A phenylalanine on a β-strand of the target sits at the center of this binding site, surrounded by side chains from the framework, CDR2 and CDR3 of a nanobody (VHH). The target is a DUF1508 domain-containing protein from Micromonosporaceae, and the sequence may cover just one domain.

Target sequence: MEQRKHWWNGKWGRAARKDVYLRVSGDQWYVEQRAGGAEGVSHFFEYSSEEDALNTVRMLLAAPGDWRELSVRPPSR

Starting nanobody: EVQLLESGGGEVQPGGSLRLSCAASGFTVSSAPMSWYRQAPGKQREWVSLIFNKGGPYYAESVKGRFTISRDNAKNTLYLQMSSLRAEDTAVYYCVRHRSKFVSIDPNTLDYWGQGTLVTVKP

Every structure and outcome here is computed, and none has been measured. Numbering runs sequentially along each chain and follows no antibody scheme.

The central residue is target Phe44, contacted by binder Trp47, Leu50, Phe52, Tyr58 and Ile105. Binder Val103 and Ile105 also form backbone hydrogen bonds with target Phe44 and Ser42, respectively. Each variant is made from, and compared with, the best design so far, called the working design.

## Variant 1: position 104

Ser104Glu is predicted to bind worse than the starting design. The CDR3 serine rests against target His43, while the glutamate variant has no reliably modelled position on the target. A long, charged side chain may be hard to accommodate between two residues that pair with the target backbone.

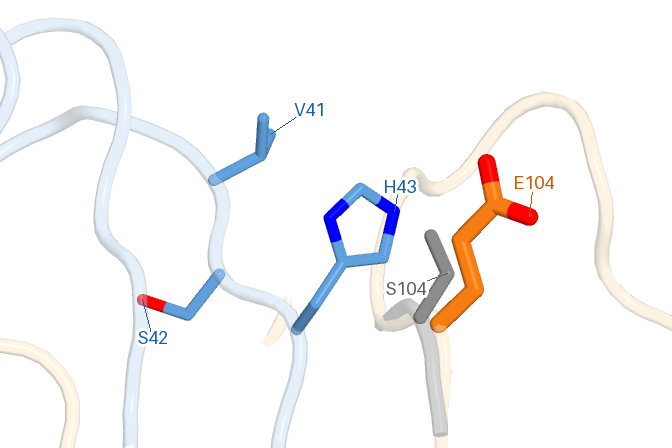
Ser104Glu beside target Val41, Ser42 and His43, with the old side chain gray, the new one orange and target residues blue. Dashes in these pictures mark polar contacts in a single prediction; the discussion ignores those that don't recur across predictions.

## Variant 2: position 104

Ser104His also scores below the working design. It puts a ring where serine meets target His43. Crowding is plausible, but the modelled arrangement is too uncertain to show it.

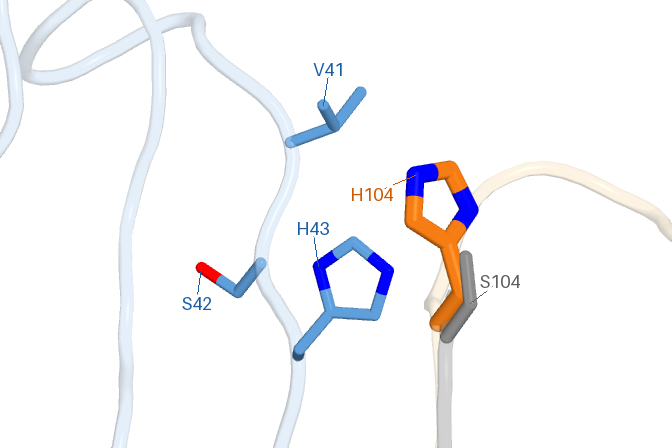
Ser104His near target Val41, Ser42 and His43.

## Variant 3: position 50

Leu50Phe is predicted to destabilize the complex. Leucine in CDR2 touches target Phe44, and no dependable contacts emerge for its replacement. Aromatic rings can pack well together, but there may be little room for another here.

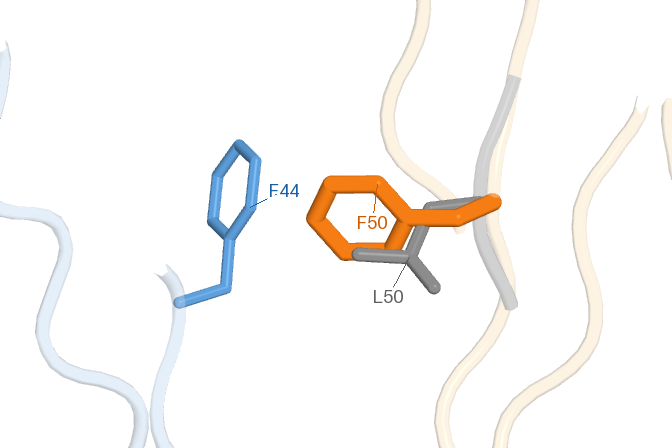
Leu50Phe and target Phe44, with the variant overlaid on the earlier design's pose.

## Variant 4: positions 54 and 104

Together, Lys54Val and Ser104Thr come out behind in the prediction. Originally, the CDR2 lysine lies against target Gln28 and the serine against target His43. Both become β-branched, but the variant cannot be placed with confidence, and this comparison alone cannot apportion the loss.

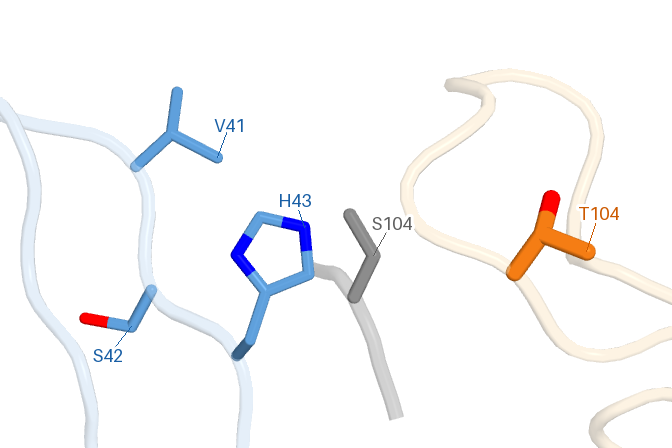
Ser104Thr by target Val41, Ser42 and His43, overlaid on the earlier design's pose.

## Variant 5: position 104

Ser104Ala is predicted to bind more weakly. Whether the contact with target His43 survives is unclear. Alanine is serine without its hydroxyl, so excess bulk cannot explain this result, which suggests that the hydroxyl itself is useful.

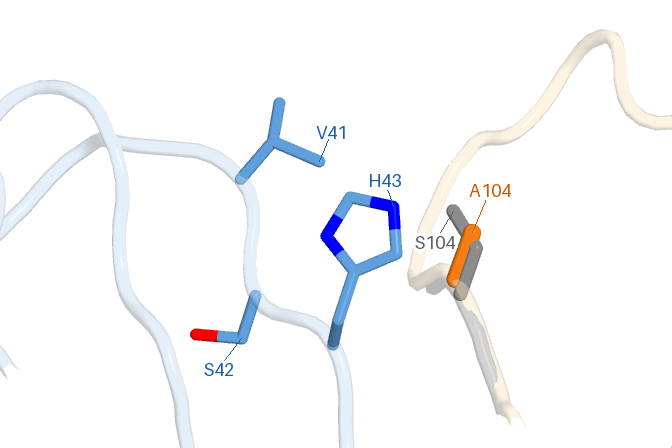
Ser104Ala alongside target Val41, Ser42 and His43.

## Variant 6: position 103

Val103Leu scores below the working design, which is still the starting sequence. Valine pairs its backbone with that of target Phe44, whereas leucine yields no trustworthy geometry. Because β-branched residues favor extended backbones, valine may help hold CDR3 in shape for pairing.

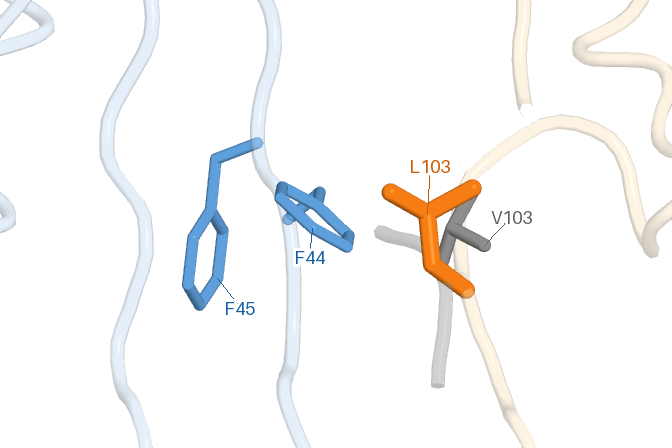
Val103Leu near target Phe44 and Phe45, overlaid on the earlier design's pose.

## Variant 7: position 105

Ile105Thr is predicted to bind more tightly and is carried forward. Threonine keeps the backbone hydrogen bond to target Ser42 and the packing against Ser42 and Phe44, while its hydroxyl adds a hydrogen bond to the Ser42 backbone. Isoleucine's contact with target Val41 disappears, as does a salt bridge from binder Lys101 to target Glu46. The new bond, gained without sacrificing β-branching, may outweigh those losses.

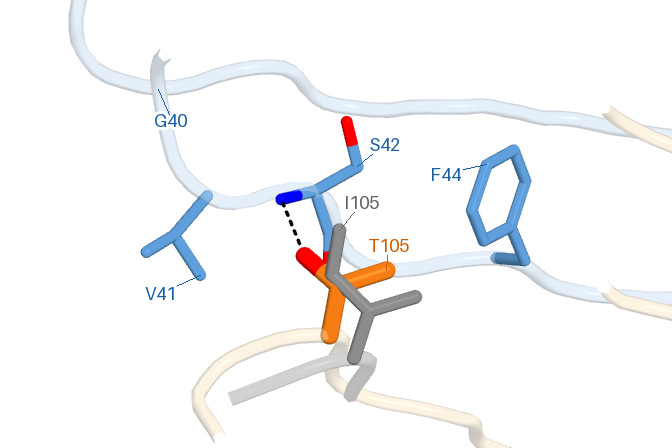
Ile105Thr with target Gly40, Val41, Ser42 and Phe44.

## Variant 8: position 104

Ser104Leu scores far below the new working design. Serine's contact with target His43 gives way to an uncertain binding arrangement. Leucine both adds bulk and removes the hydroxyl, and either could contribute.

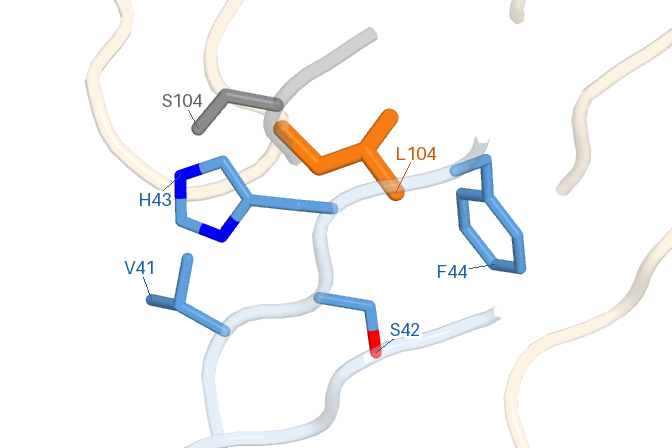
Ser104Leu beside target Val41 through Phe44, overlaid on the earlier design's pose.

## Variant 9: position 104

Ser104Thr alone leaves predicted binding about the same, so serine stays. Both residues lie against target His43, consistent with a preference for a small side chain bearing a hydroxyl. This casts suspicion on Lys54Val in variant 4, although that variant also differs at binder position 105.

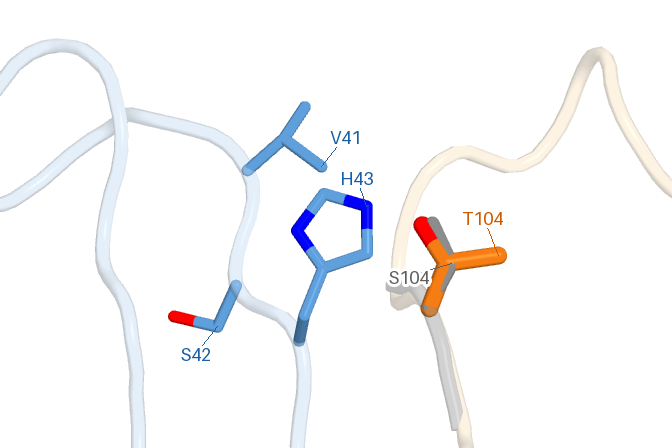
Ser104Thr next to target Val41, Ser42 and His43.

## Variant 10: positions 53 and 102

Asn53His with Phe102Ile comes out ahead in the prediction, and both substitutions are kept. In CDR2, asparagine only grazes target Glu46, whereas histidine forms a hydrogen bond to it. In CDR3, isoleucine takes over phenylalanine's contact with target Phe45. A donor for the carboxylate is an appealing explanation, but neither substitution is tested alone.

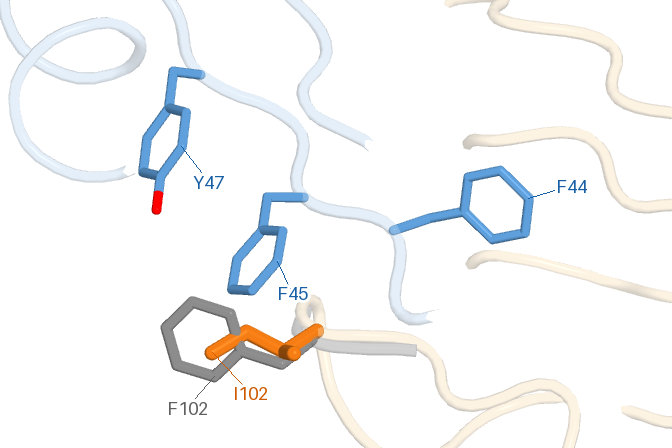
Phe102Ile with target Phe44, Phe45 and Tyr47.

## Variant 11: position 52

Phe52Tyr is predicted to bind far worse. The CDR2 ring still contacts target Tyr30, Phe44 and Glu46, and it even gains a hydrogen bond to the Phe44 backbone, so the contacts do not explain the loss. Stripping water from the hydroxyl may cost more than the bond returns.

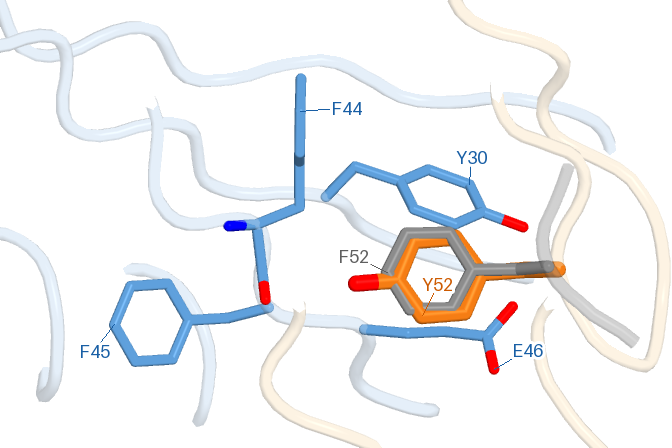
Phe52Tyr among target Tyr30, Phe44, Phe45 and Glu46.

## Variant 12: positions 50 and 105

Leu50Val plus Thr105Leu is predicted to destabilize the complex greatly. Both original residues touch target Phe44. The pair shortens one side chain and removes the hydroxyl that bonds to target Ser42 from the other. No reliable arrangement results, and the two effects cannot be separated here.

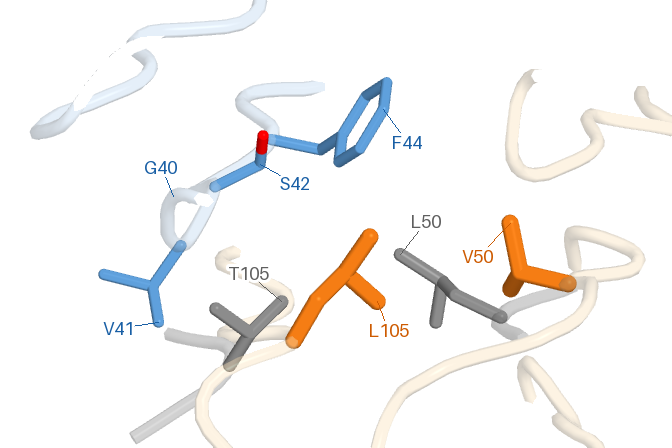
Leu50Val and Thr105Leu with target Gly40, Val41, Ser42 and Phe44.

## Variant 13: position 58

Tyr58Phe scores above the working design and becomes part of it. Either CDR2 ring contacts target Met1, Arg23, Tyr30 and Phe44, so no new contact accounts for the gain. The tyrosine hydroxyl has no evident hydrogen-bond partner on the target, and a plain ring may be cheaper to bury.

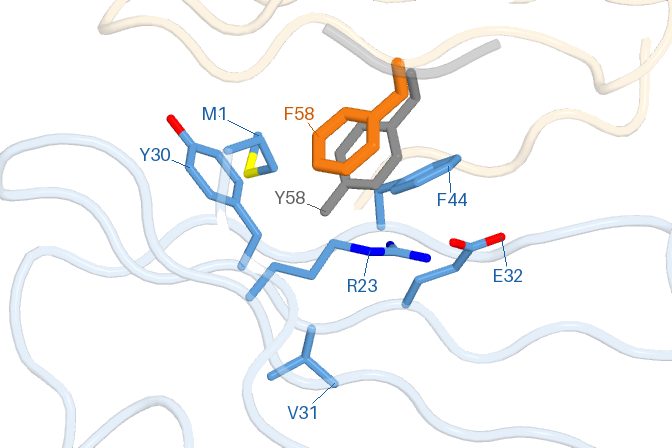
Tyr58Phe amid target Met1, Arg23, Tyr30, Glu32 and Phe44.

## Variant 14: position 50

Leu50Val by itself scores about level with the working design, and leucine remains. Valine still reaches target Phe44, though binder Phe52 loses touch with target Phe45. A smaller aliphatic residue seems tolerable, making Thr105Leu the likelier source of the loss in variant 12.

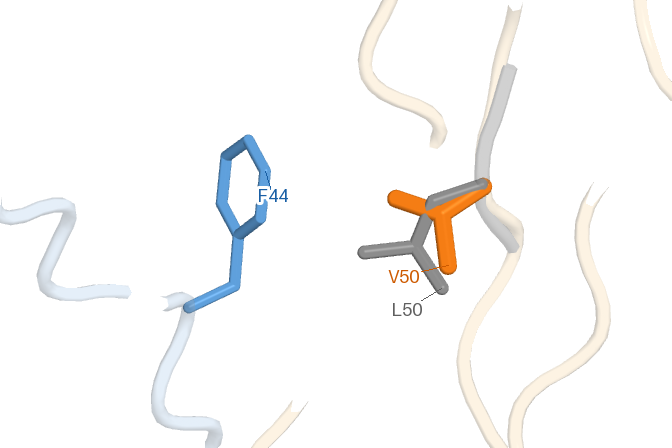
Leu50Val beside target Phe44.

## Variant 15: position 52

Phe52Thr falls far behind in the prediction. Threonine touches and hydrogen-bonds to target Glu46 but gives up the ring's contacts with Tyr30, Phe44 and Phe45. Binder Ile102 and Thr105 lose packing too, while Lys54 and Val103 gain some. Taken with the tyrosine result, this suggests that the target's aromatic patch favors a large, wholly nonpolar partner.

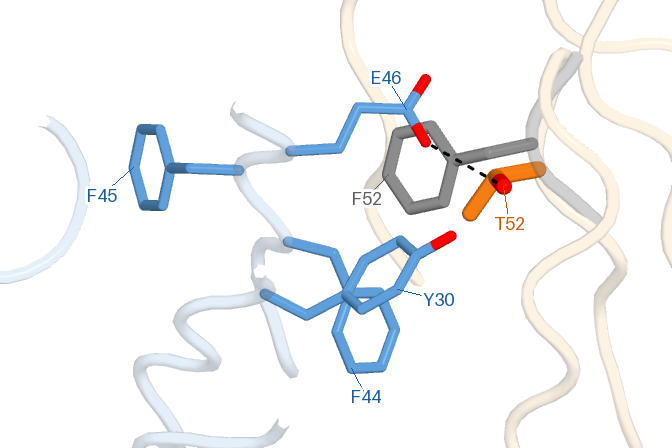
Phe52Thr among target Tyr30, Phe44, Phe45 and Glu46.

## Variant 16: position 106

Asp106Gly makes little difference to predicted binding and is not kept. Aspartate leans on target Val41, which glycine hardly reaches, while the backbone of binder Gly55 gains a hydrogen bond to target Glu46. The Val41 contact may matter little, or the changes may cancel.

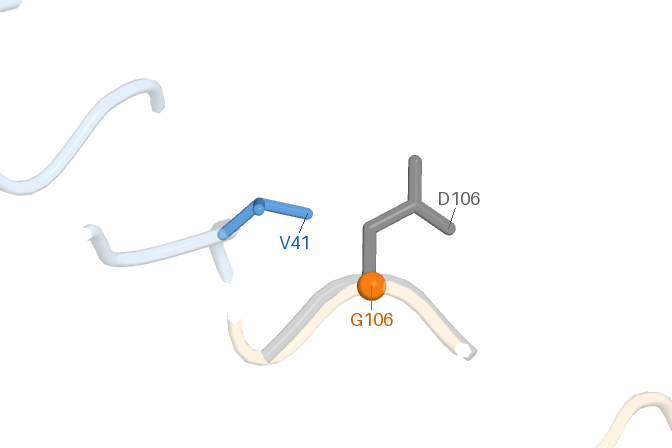
Asp106Gly near target Val41.

## Variant 17: position 102

Ile102Pro is predicted to stabilize the complex and joins the working design. Proline retains the contact with target Phe45 and adds one with His43. Its ring restricts the backbone, possibly preparing neighboring binder Val103 for strand pairing.

Elsewhere, binder Gly56 switches its backbone hydrogen bond from target Tyr30 to Ser25, binder Phe52 leaves target Phe45, and binder Lys64 approaches the similarly charged target Arg23. The effect therefore need not be purely local.

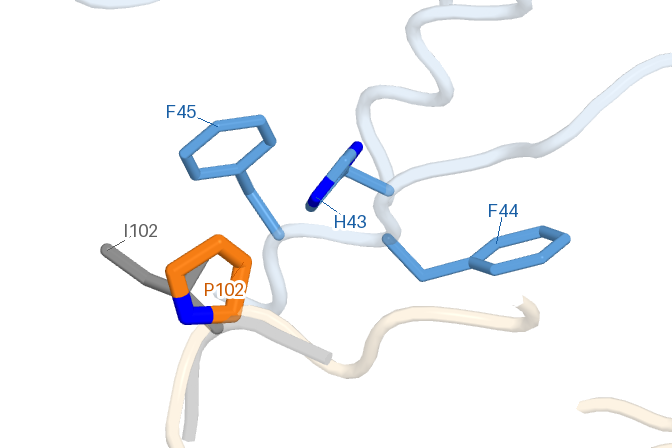
Ile102Pro with target His43, Phe44 and Phe45.

## Variant 18: position 105

Thr105Leu is predicted to bind more weakly. Leucine preserves the backbone pairing with target Ser42 and still touches Ser42 and Phe44, but it cannot make threonine's side-chain hydrogen bond. Binder Ser104 gains a hydrogen bond to target His43, while in the framework Trp47 parts from target Phe44, and Glu61 from target Arg34 and Ala38. Threonine outscoring both isoleucine and leucine supports a role for its hydroxyl.

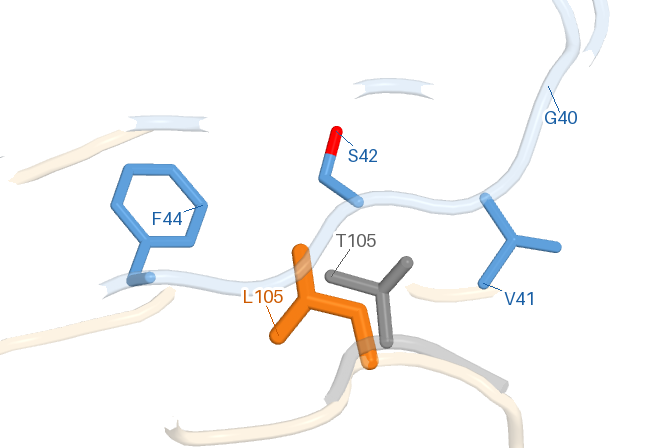
Thr105Leu with target Gly40, Val41, Ser42 and Phe44.

## Variant 19: position 58

Phe58Tyr scores far below the working design. Phenylalanine now contacts only target Tyr30 and Phe44, and tyrosine adds Met1 and Arg23. However, binder Gly56 loses its hydrogen bond to target Ser25, and binder Glu61 its salt bridge to target Arg34. These losses may contribute, and the direction agrees with variant 13.

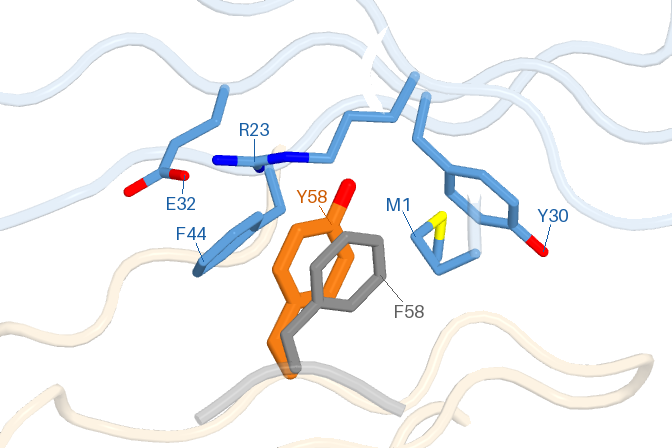
Phe58Tyr amid target Met1, Arg23, Tyr30, Glu32 and Phe44.

## The final design

The best design overall carries Asn53His, Tyr58Phe, Phe102Pro and Ile105Thr. It is predicted to bind far better than the start, and its interface is modelled with confidence.

Final sequence: EVQLLESGGGEVQPGGSLRLSCAASGFTVSSAPMSWYRQAPGKQREWVSLIFHKGGPFYAESVKGRFTISRDNAKNTLYLQMSSLRAEDTAVYYCVRHRSKPVSTDPNTLDYWGQGTLVTVKP

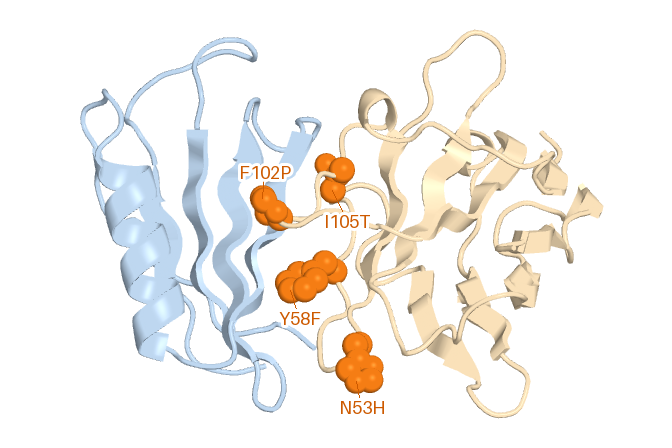
The final complex, with the target pale blue, the binder pale orange and side chains that differ from the start as orange spheres.

## What this target wants

The predictions favor a nonpolar surround for target Phe44 and Tyr30. Binder Trp47 is part of it, along with phenylalanine at 52 and 58 and leucine or valine at 50. At the margin, binder Glu61 pairs with target Arg34. Histidine at 53 is compatible, but its own benefit is unproven, and its bond to target Glu46 is not among the final contacts.

Along the target strand from Ser42 to Phe45, the predictions favor a CDR3 that pairs backbone to backbone, with proline at 102, valine at 103, serine or threonine at 104 and threonine at 105.

They disfavor phenylalanine at 50, tyrosine or threonine at 52, tyrosine at 58, leucine at 103, alanine or bulky residues at 104, and leucine or isoleucine at 105. Hydroxyl groups thus appear useful at 104 and 105, beside the target backbone, and costly on the rings that meet its aromatic patch.